The target was a tail assembly chaperone.

Target sequence: MAYRITPAHSEKAKVQIEFEAEDGTIHTLNVRKWHYRPKAVVLESLKWVTEQEALVKSGERKDEPTDLDLMVFTLGLVQPDLAPIVEQLSLGEQFEIWQAWTGAITADDTDTSGATAAPADEAPEAS

Starting minibinder sequence: SKKREQAYTLFLQAQYSLARLQKIRAEVEELEAKGGEEYERAKRKFEKYSEYLAVSKDFFANFLEENGIVSEEYQALIAEMEAILA

Folding the sequences together gives this model.
Amino acid sequence: MAYRITPAHSEKAKVQIEFEAEDGTIHTLNVRKWHYRPKAVVLESLKWVTEQEALVKSGERKDEPTDLDLMVFTLGLVQPDLAPIVEQLSLGEQFEIWQAWTGAITADDTDTSGATAAPADEAPEAS
Amino acid sequence: SKKREQAYTLFLQAQYSLARLQKIRAEVEELEAKGGEEYERAKRKFEKYSEYLAVSKDFFANFLEENGIVSEEYQALIAEMEAILA
């Protein structure tokens, strides 16, 4: 039997993340899981980080971007309508979105009905 | 359970965040004698990542409490995170 790779376009490689905006509106992010991002998105995000680091060196930007700054930028590439709303969220809310997008936590409709559906994360996030 | 696996993932991420902040603290200490913009930037970086660590610590601690997870190892990490934030 061959081991089958999870296709990046499959439902297994996607995540829905629900959040409430300051005005009470509920939004849902529909994104590929962080490790399944299209290569173009990854490359554009890396380019952005490099540009921001250059702006710090030139004095045009005060501080280096954080992991959450990177997250918000990347969201602007894949869900541009919602990225500005996420940008306005508190640090704690952005942190929770980050945990869900990177797979550290997942939605769970039940507790432990005995299942051992062990998602194997482990790669520490750059944060 | 799935919640215990998630707790372990959060534990590893918290460990990484703590190590990163410790490294930044060492950079601030190293740059103190030099001063200037590099030193000031390192201090602001330490402040930003301290805020990040505080959020990470609170999230991890709350996750453990909400799910009834008891671990001496996890509490020891939380104590280390609290110590650097003090």

All structures and outcomes here came from computational predictions of the interface, not from measurements.

## Candidate 1: K3R

K3R left predicted binding essentially unchanged. The binder's Lys3 had only grazed the target's Asp108, whereas arginine packed against it and formed a salt bridge. An exposed charge pair may gain little over contact with water. The starting design remained the template, the best design so far and the basis for the next candidate.

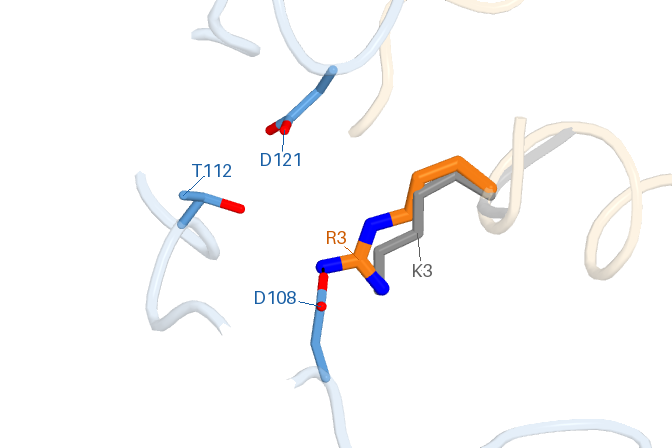
K3R is shown with the old side chain gray, the new one orange, and target residues Asp108, Thr112 and Asp121 blue. Throughout, dashed lines are the polar contacts of just the one model drawn; the text counts only contacts that most of the models share.

## Candidate 2: Q6F and Y16M

Together, Q6F and Y16M were predicted to diminish binding and were dropped. The binder's Gln6 had rested on target Ile105 and hydrogen-bonded to Thr106. Phenylalanine, which lacks the polar amide, lay against target Asp109 instead, in a shifted pose. Binder position 16 had no stable contact either way, making Q6F the likelier cause, though it was not isolated.

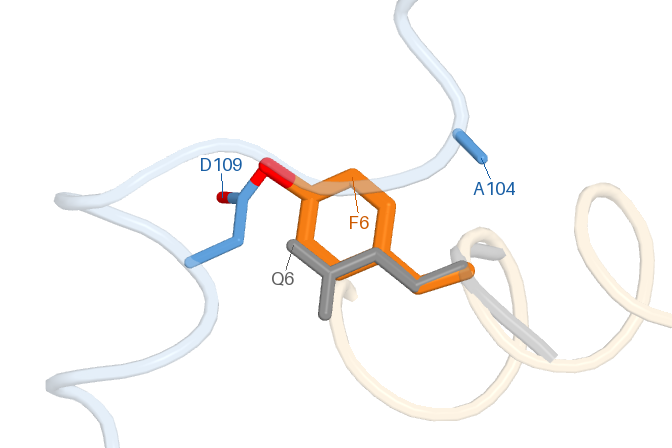
Q6F is shown with target Ala104 and Asp109.

## Candidate 3: Y16A

Y16A was predicted to be harmless, but offered no gain and was not kept. The pose moved, yet neither side chain steadily touched the target, suggesting that the binder's Tyr16 ring was dispensable.

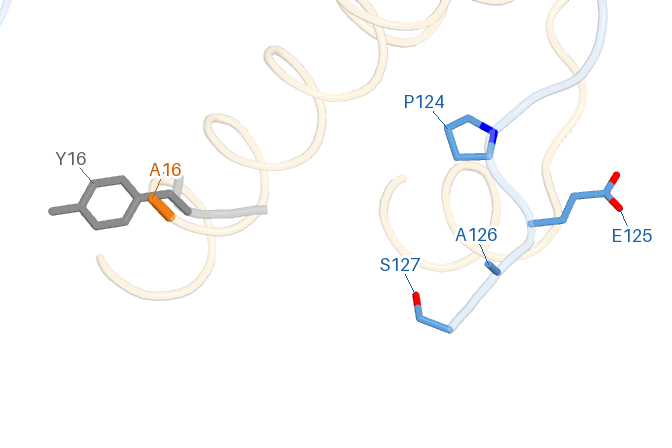
Y16A appears with target residues Pro124 through Ser127.

## Candidate 4: K23E

K23E scored below the template and was discarded. Neither residue engaged the target, but the binder shifted, and its Tyr52 traded contacts with target Phe95 and Trp98 for Thr66 and Leu91. The charge reversal may therefore have acted indirectly.

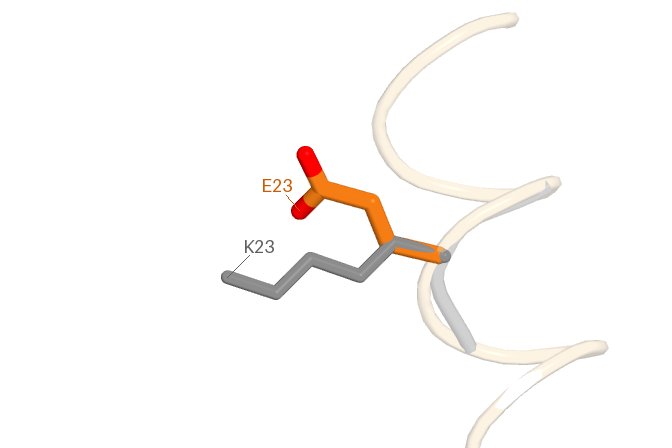
K23E is shown with no target residue near enough to draw.

## Candidate 5: K45Y

The modelled interaction held steady with K45Y, and the template stayed. A salt bridge to target Glu64 became packing against the same residue. The binder's Leu10 and Phe59 gained contact with target Gln99, perhaps offsetting the salt bridges that its Arg20 and Arg44 lost with target Asp67 and Asp63.

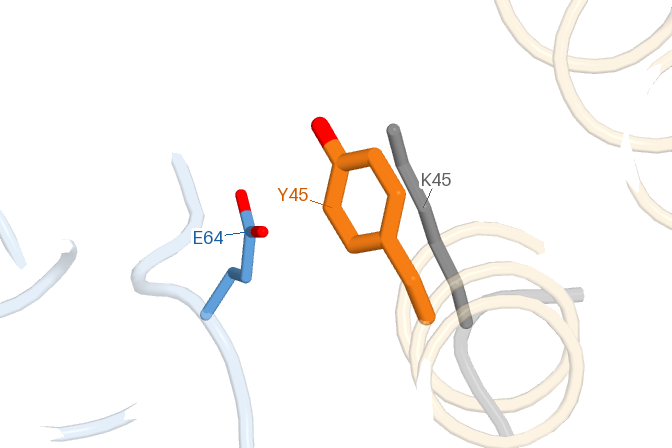
K45Y is drawn beside target Glu64.

## Candidate 6: Q13M and E51F

Predicted binding was weaker with Q13M and E51F, so neither was retained. Both turned glancing contacts into packing, Met13 on target Ala104 and Phe51 on target Leu91. However, the binder's Val55 and Phe59 came off target Leu91 and Phe95, and its Tyr52 lost the hydrogen bond to Trp98. New hydrophobic contacts apparently displaced established ones, though neither substitution could be blamed alone.

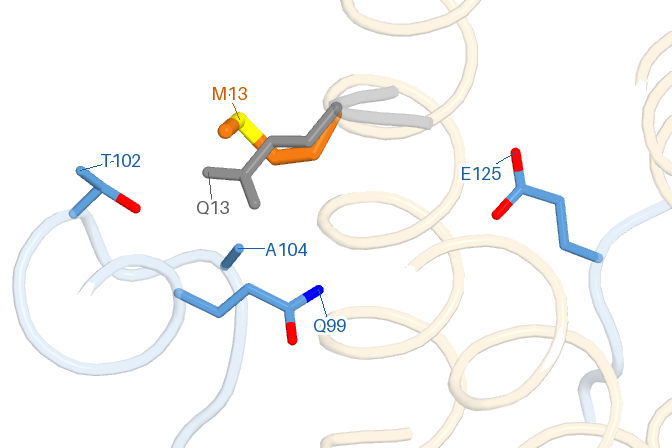
Q13M appears with target Gln99, Thr102, Ala104 and Glu125.

## Candidate 7: Q22K

Q22K was predicted to boost binding and entered the template. The pose shifted, but this position on the binder's first helix had no lasting target contact before or after, so direct contacts did not explain the gain. Extra positive charge may have suited the acidic target.

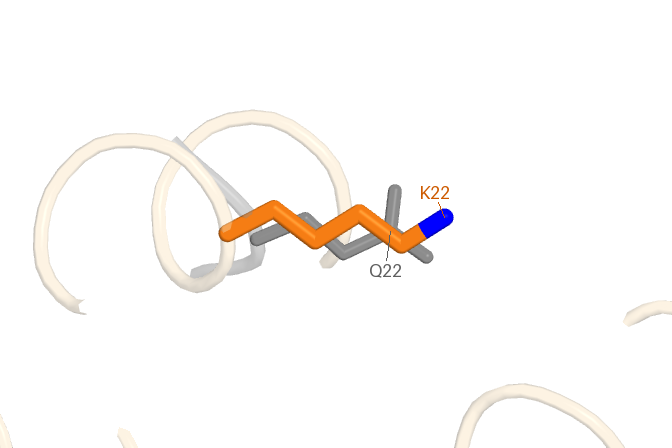
Q22K is shown with no target residue in drawing range.

## Candidate 8: Y8E

Against the new template, Y8E was predicted to be harmful and was rejected. Neither side chain held a target contact, leaving the cause unclear. Like K23E, it made the binder more negative, which could be unfavorable near an acidic partner.

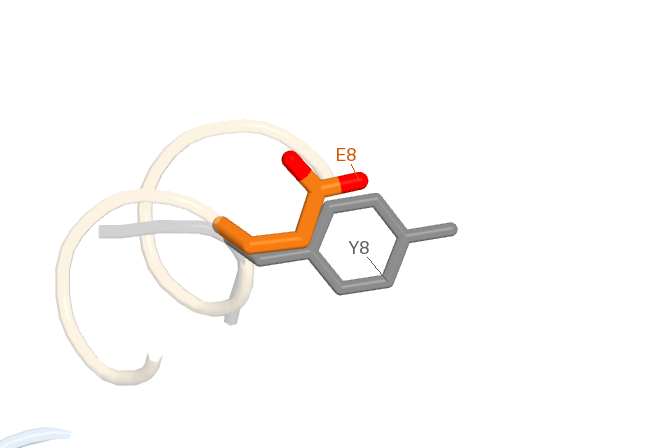
Y8E appears without any nearby target residue.

## Candidate 9: A79K

A79K scored level with the template and was not adopted. This site on the binder's third helix stayed off the interface, although its Lys48 gained a salt bridge to target Asp63. Added positive charge was evidently not enough at every position.

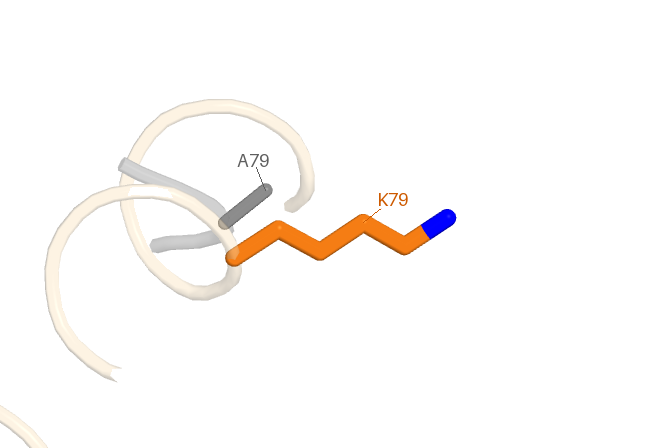
A79K is drawn with no target residue close by.

## Candidate 10: Y49H

The modelled interaction got weaker with Y49H, which was set aside. The binder's Tyr49 had leaned on target Thr66, a contact the smaller, more polar histidine did not keep. As the pose moved, binder Leu10 left target Ile105 and binder Arg44 lost its salt bridge to Asp63, possibly adding to the cost.

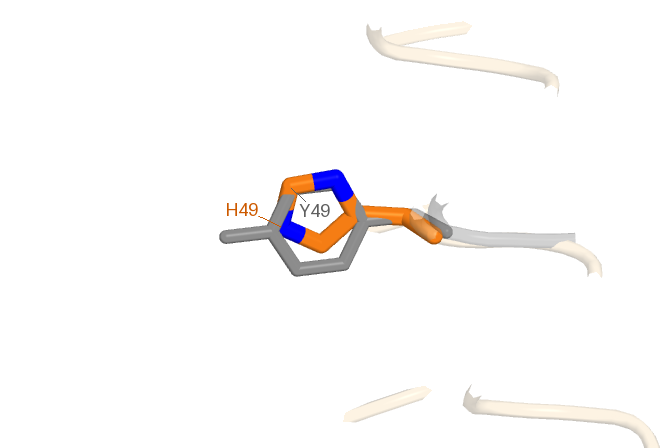
Y49H is shown with no target residue close enough to include.

## Candidate 11: S17K

S17K was predicted to diminish binding and went no further. Serine had made no consistent contact, while lysine just brushed target Phe95. The binder's Arg20 lost its salt bridge to target Asp67 and its Arg41 left Val56, while its Lys48 gained contacts but approached the like-charged target Arg61. A long, charged side chain may fit poorly beside the hydrophobic Phe95.

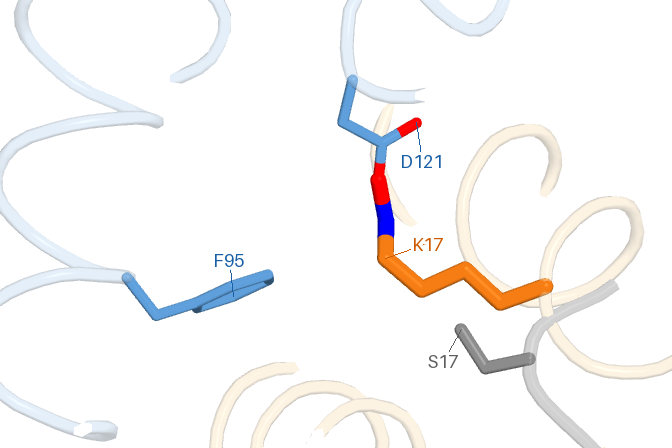
S17K appears with target Phe95 and Asp121.

## Candidate 12: Q6V

Q6V scored far below the template and was discarded. The binder's Gln6 had packed against target Ile105 and hydrogen-bonded to Thr106, but valine merely skimmed Ala104 and Asp109. Binder Leu10 and Tyr52 also slipped off target Ile105 and Phe95. Alongside the Q6F candidate, this suggested that glutamine's reach and amide helped hold the pose.

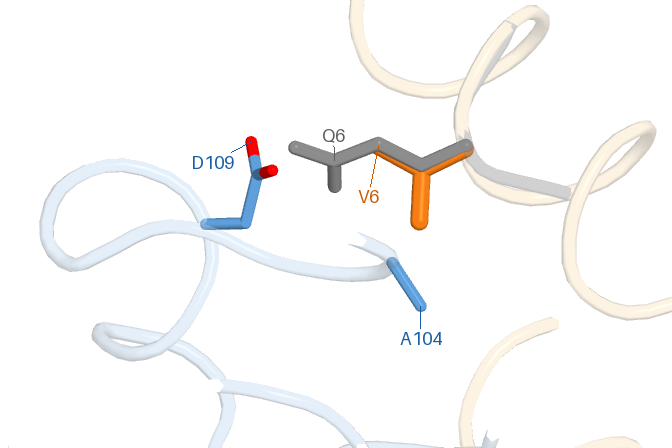
Q6V is drawn with target Ala104 and Asp109.

## Candidate 13: K3R and R44Y

Pairing K3R with R44Y weakened predicted binding, and the template was unchanged. Its Lys3 by now formed a salt bridge with target Asp108, which Arg3 failed to keep. Binder Tyr44 preserved packing on target Lys62 and Asp63 but, being neutral, gave up the salt bridge to Asp63. Binder Arg20 lost its bridge too. These missing charge pairs plausibly mattered, though the substitutions' shares were unresolved.

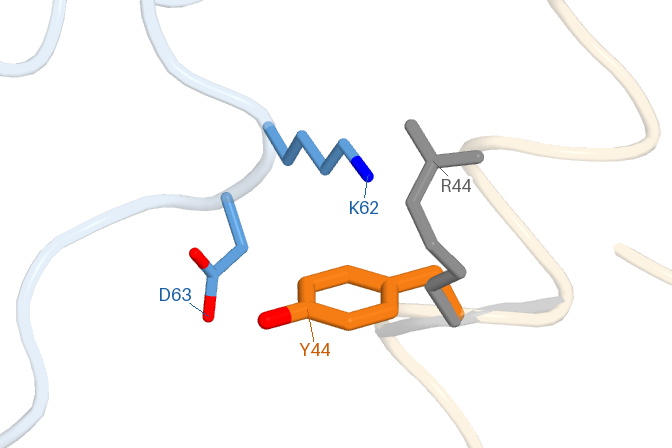
R44Y is shown beside target Lys62 and Asp63.

## Candidate 14: S56Q

S56Q was predicted to be helpful and joined Q22K in the template. Both serine and glutamine, on the binder's second helix, lay against target Phe95, but the longer side chain may have covered the ring better. In the adjusted pose, binder Lys45 and Lys48 packed against target Glu64 and Asp63, and binder Tyr49 hydrogen-bonded to the backbone of target Pro65. Binder Leu10 lost contact with Ile105.

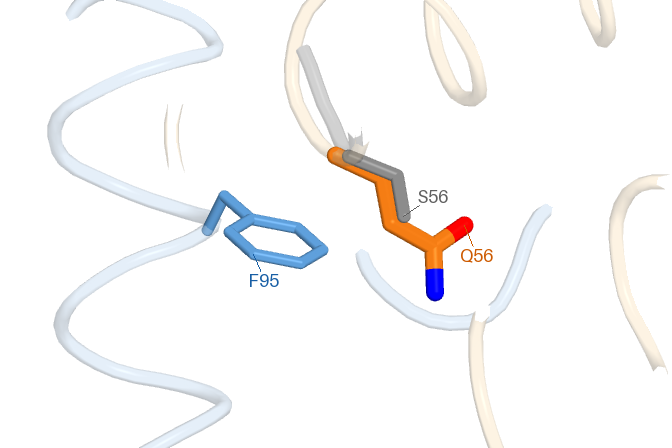
S56Q appears next to target Phe95.

## Candidate 15: K3R

On this template, K3R made no appreciable difference to predicted binding and was not kept. Despite a shift in pose, arginine simply reproduced lysine's salt bridge to target Asp108.

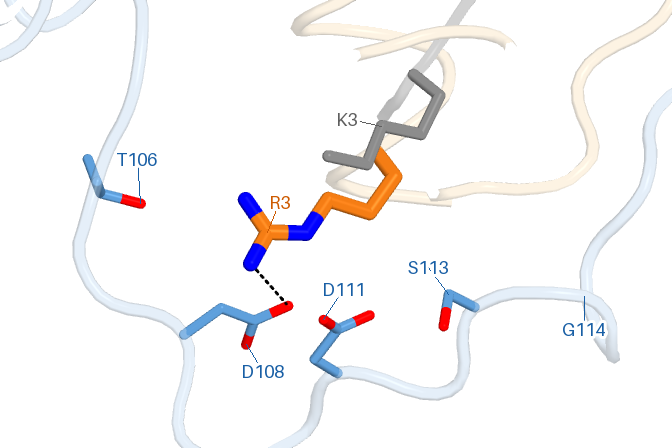
K3R is drawn with target residues including Thr106, Asp108 and Asp111.

## Candidate 16: S71N

S71N was predicted to be neutral, leaving the template as it was. It exchanged one small polar residue for another in a binder loop, and neither made a stable target contact.

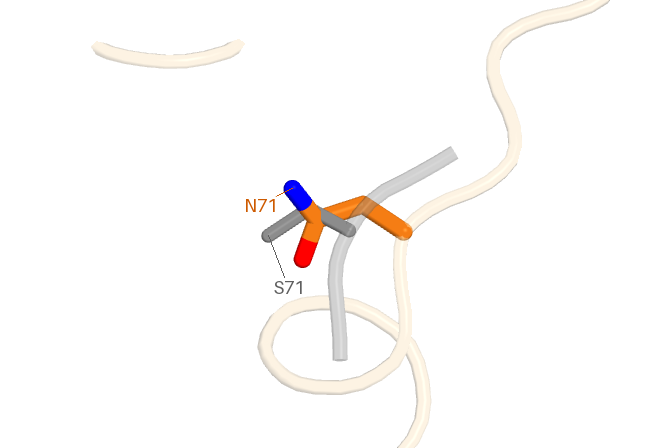
S71N is shown without any neighboring target residue.

## Candidate 17: K3R and I84F

With K3R and I84F, the modelled interaction got stronger, and both were kept. Binder position 3 exchanged its salt bridge to target Asp108 for a hydrogen bond to the Thr106 backbone. The binder's Arg41 replaced its Arg44 in bonding to the backbone of target Lys62, and its Lys48 paired with Asp63. Since K3R alone had been neutral, Phe84 probably contributed, by itself or with Arg3. How was unclear, as neither residue at this third-helix position engaged the target.

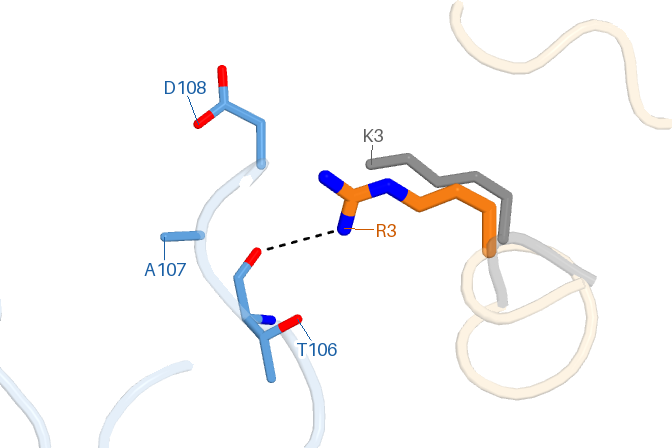
K3R appears with target Thr106, Ala107 and Asp108.

## The final design and what the predictions favored

The best design carried K3R, Q22K, S56Q and I84F. It scored far above the start, with a confidently predicted interface.

Final sequence: SKRREQAYTLFLQAQYSLARLKKIRAEVEELEAKGGEEYERAKRKFEKYSEYLAVQKDFFANFLEENGIVSEEYQALIAEMEAFLA

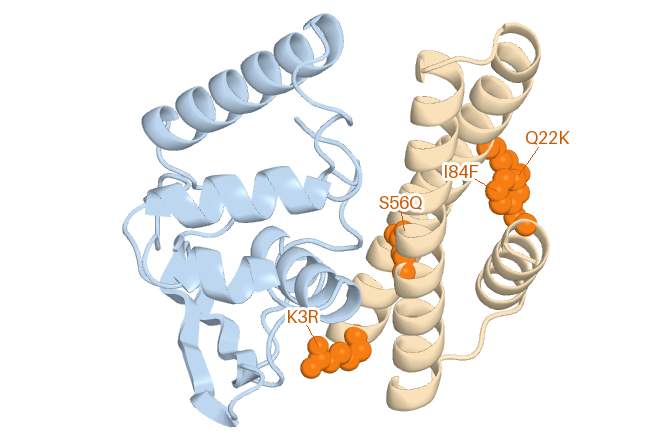
The final complex is shown with the target pale blue, the binder pale orange, and side chains that differ from the start as orange spheres.

The predictions favored a binder that engaged three regions. At the target's hydrophobic patch of Leu68, Leu91 and Phe95, the binder supplied aromatic or aliphatic side chains through Tyr52, Val55 and Phe59, with glutamine preferred over serine at position 56. Along target Ala104 to Thr106, it used Thr9, Phe59 and Phe63 for packing, Arg3 for a backbone hydrogen bond, and Gln6 for both packing and hydrogen bonding. Opposite the target's acidic Asp63, Glu64 and Asp67, it placed the basic Arg20, Arg44, Lys45 and Lys48, although position 45 tolerated tyrosine. Away from the interface, binder Lys22 was favored, as was Phe84 alongside Arg3.

The predictions argued most strongly against replacing the binder's Gln6 with a hydrophobic residue. They also disfavored glutamate at binder positions 8 and 23, lysine at 17, histidine at 49, and the pairs Q13M with E51F and K3R with R44Y. Every candidate that pulled binder Tyr52 or Phe59 off target Phe95 had weaker predicted binding.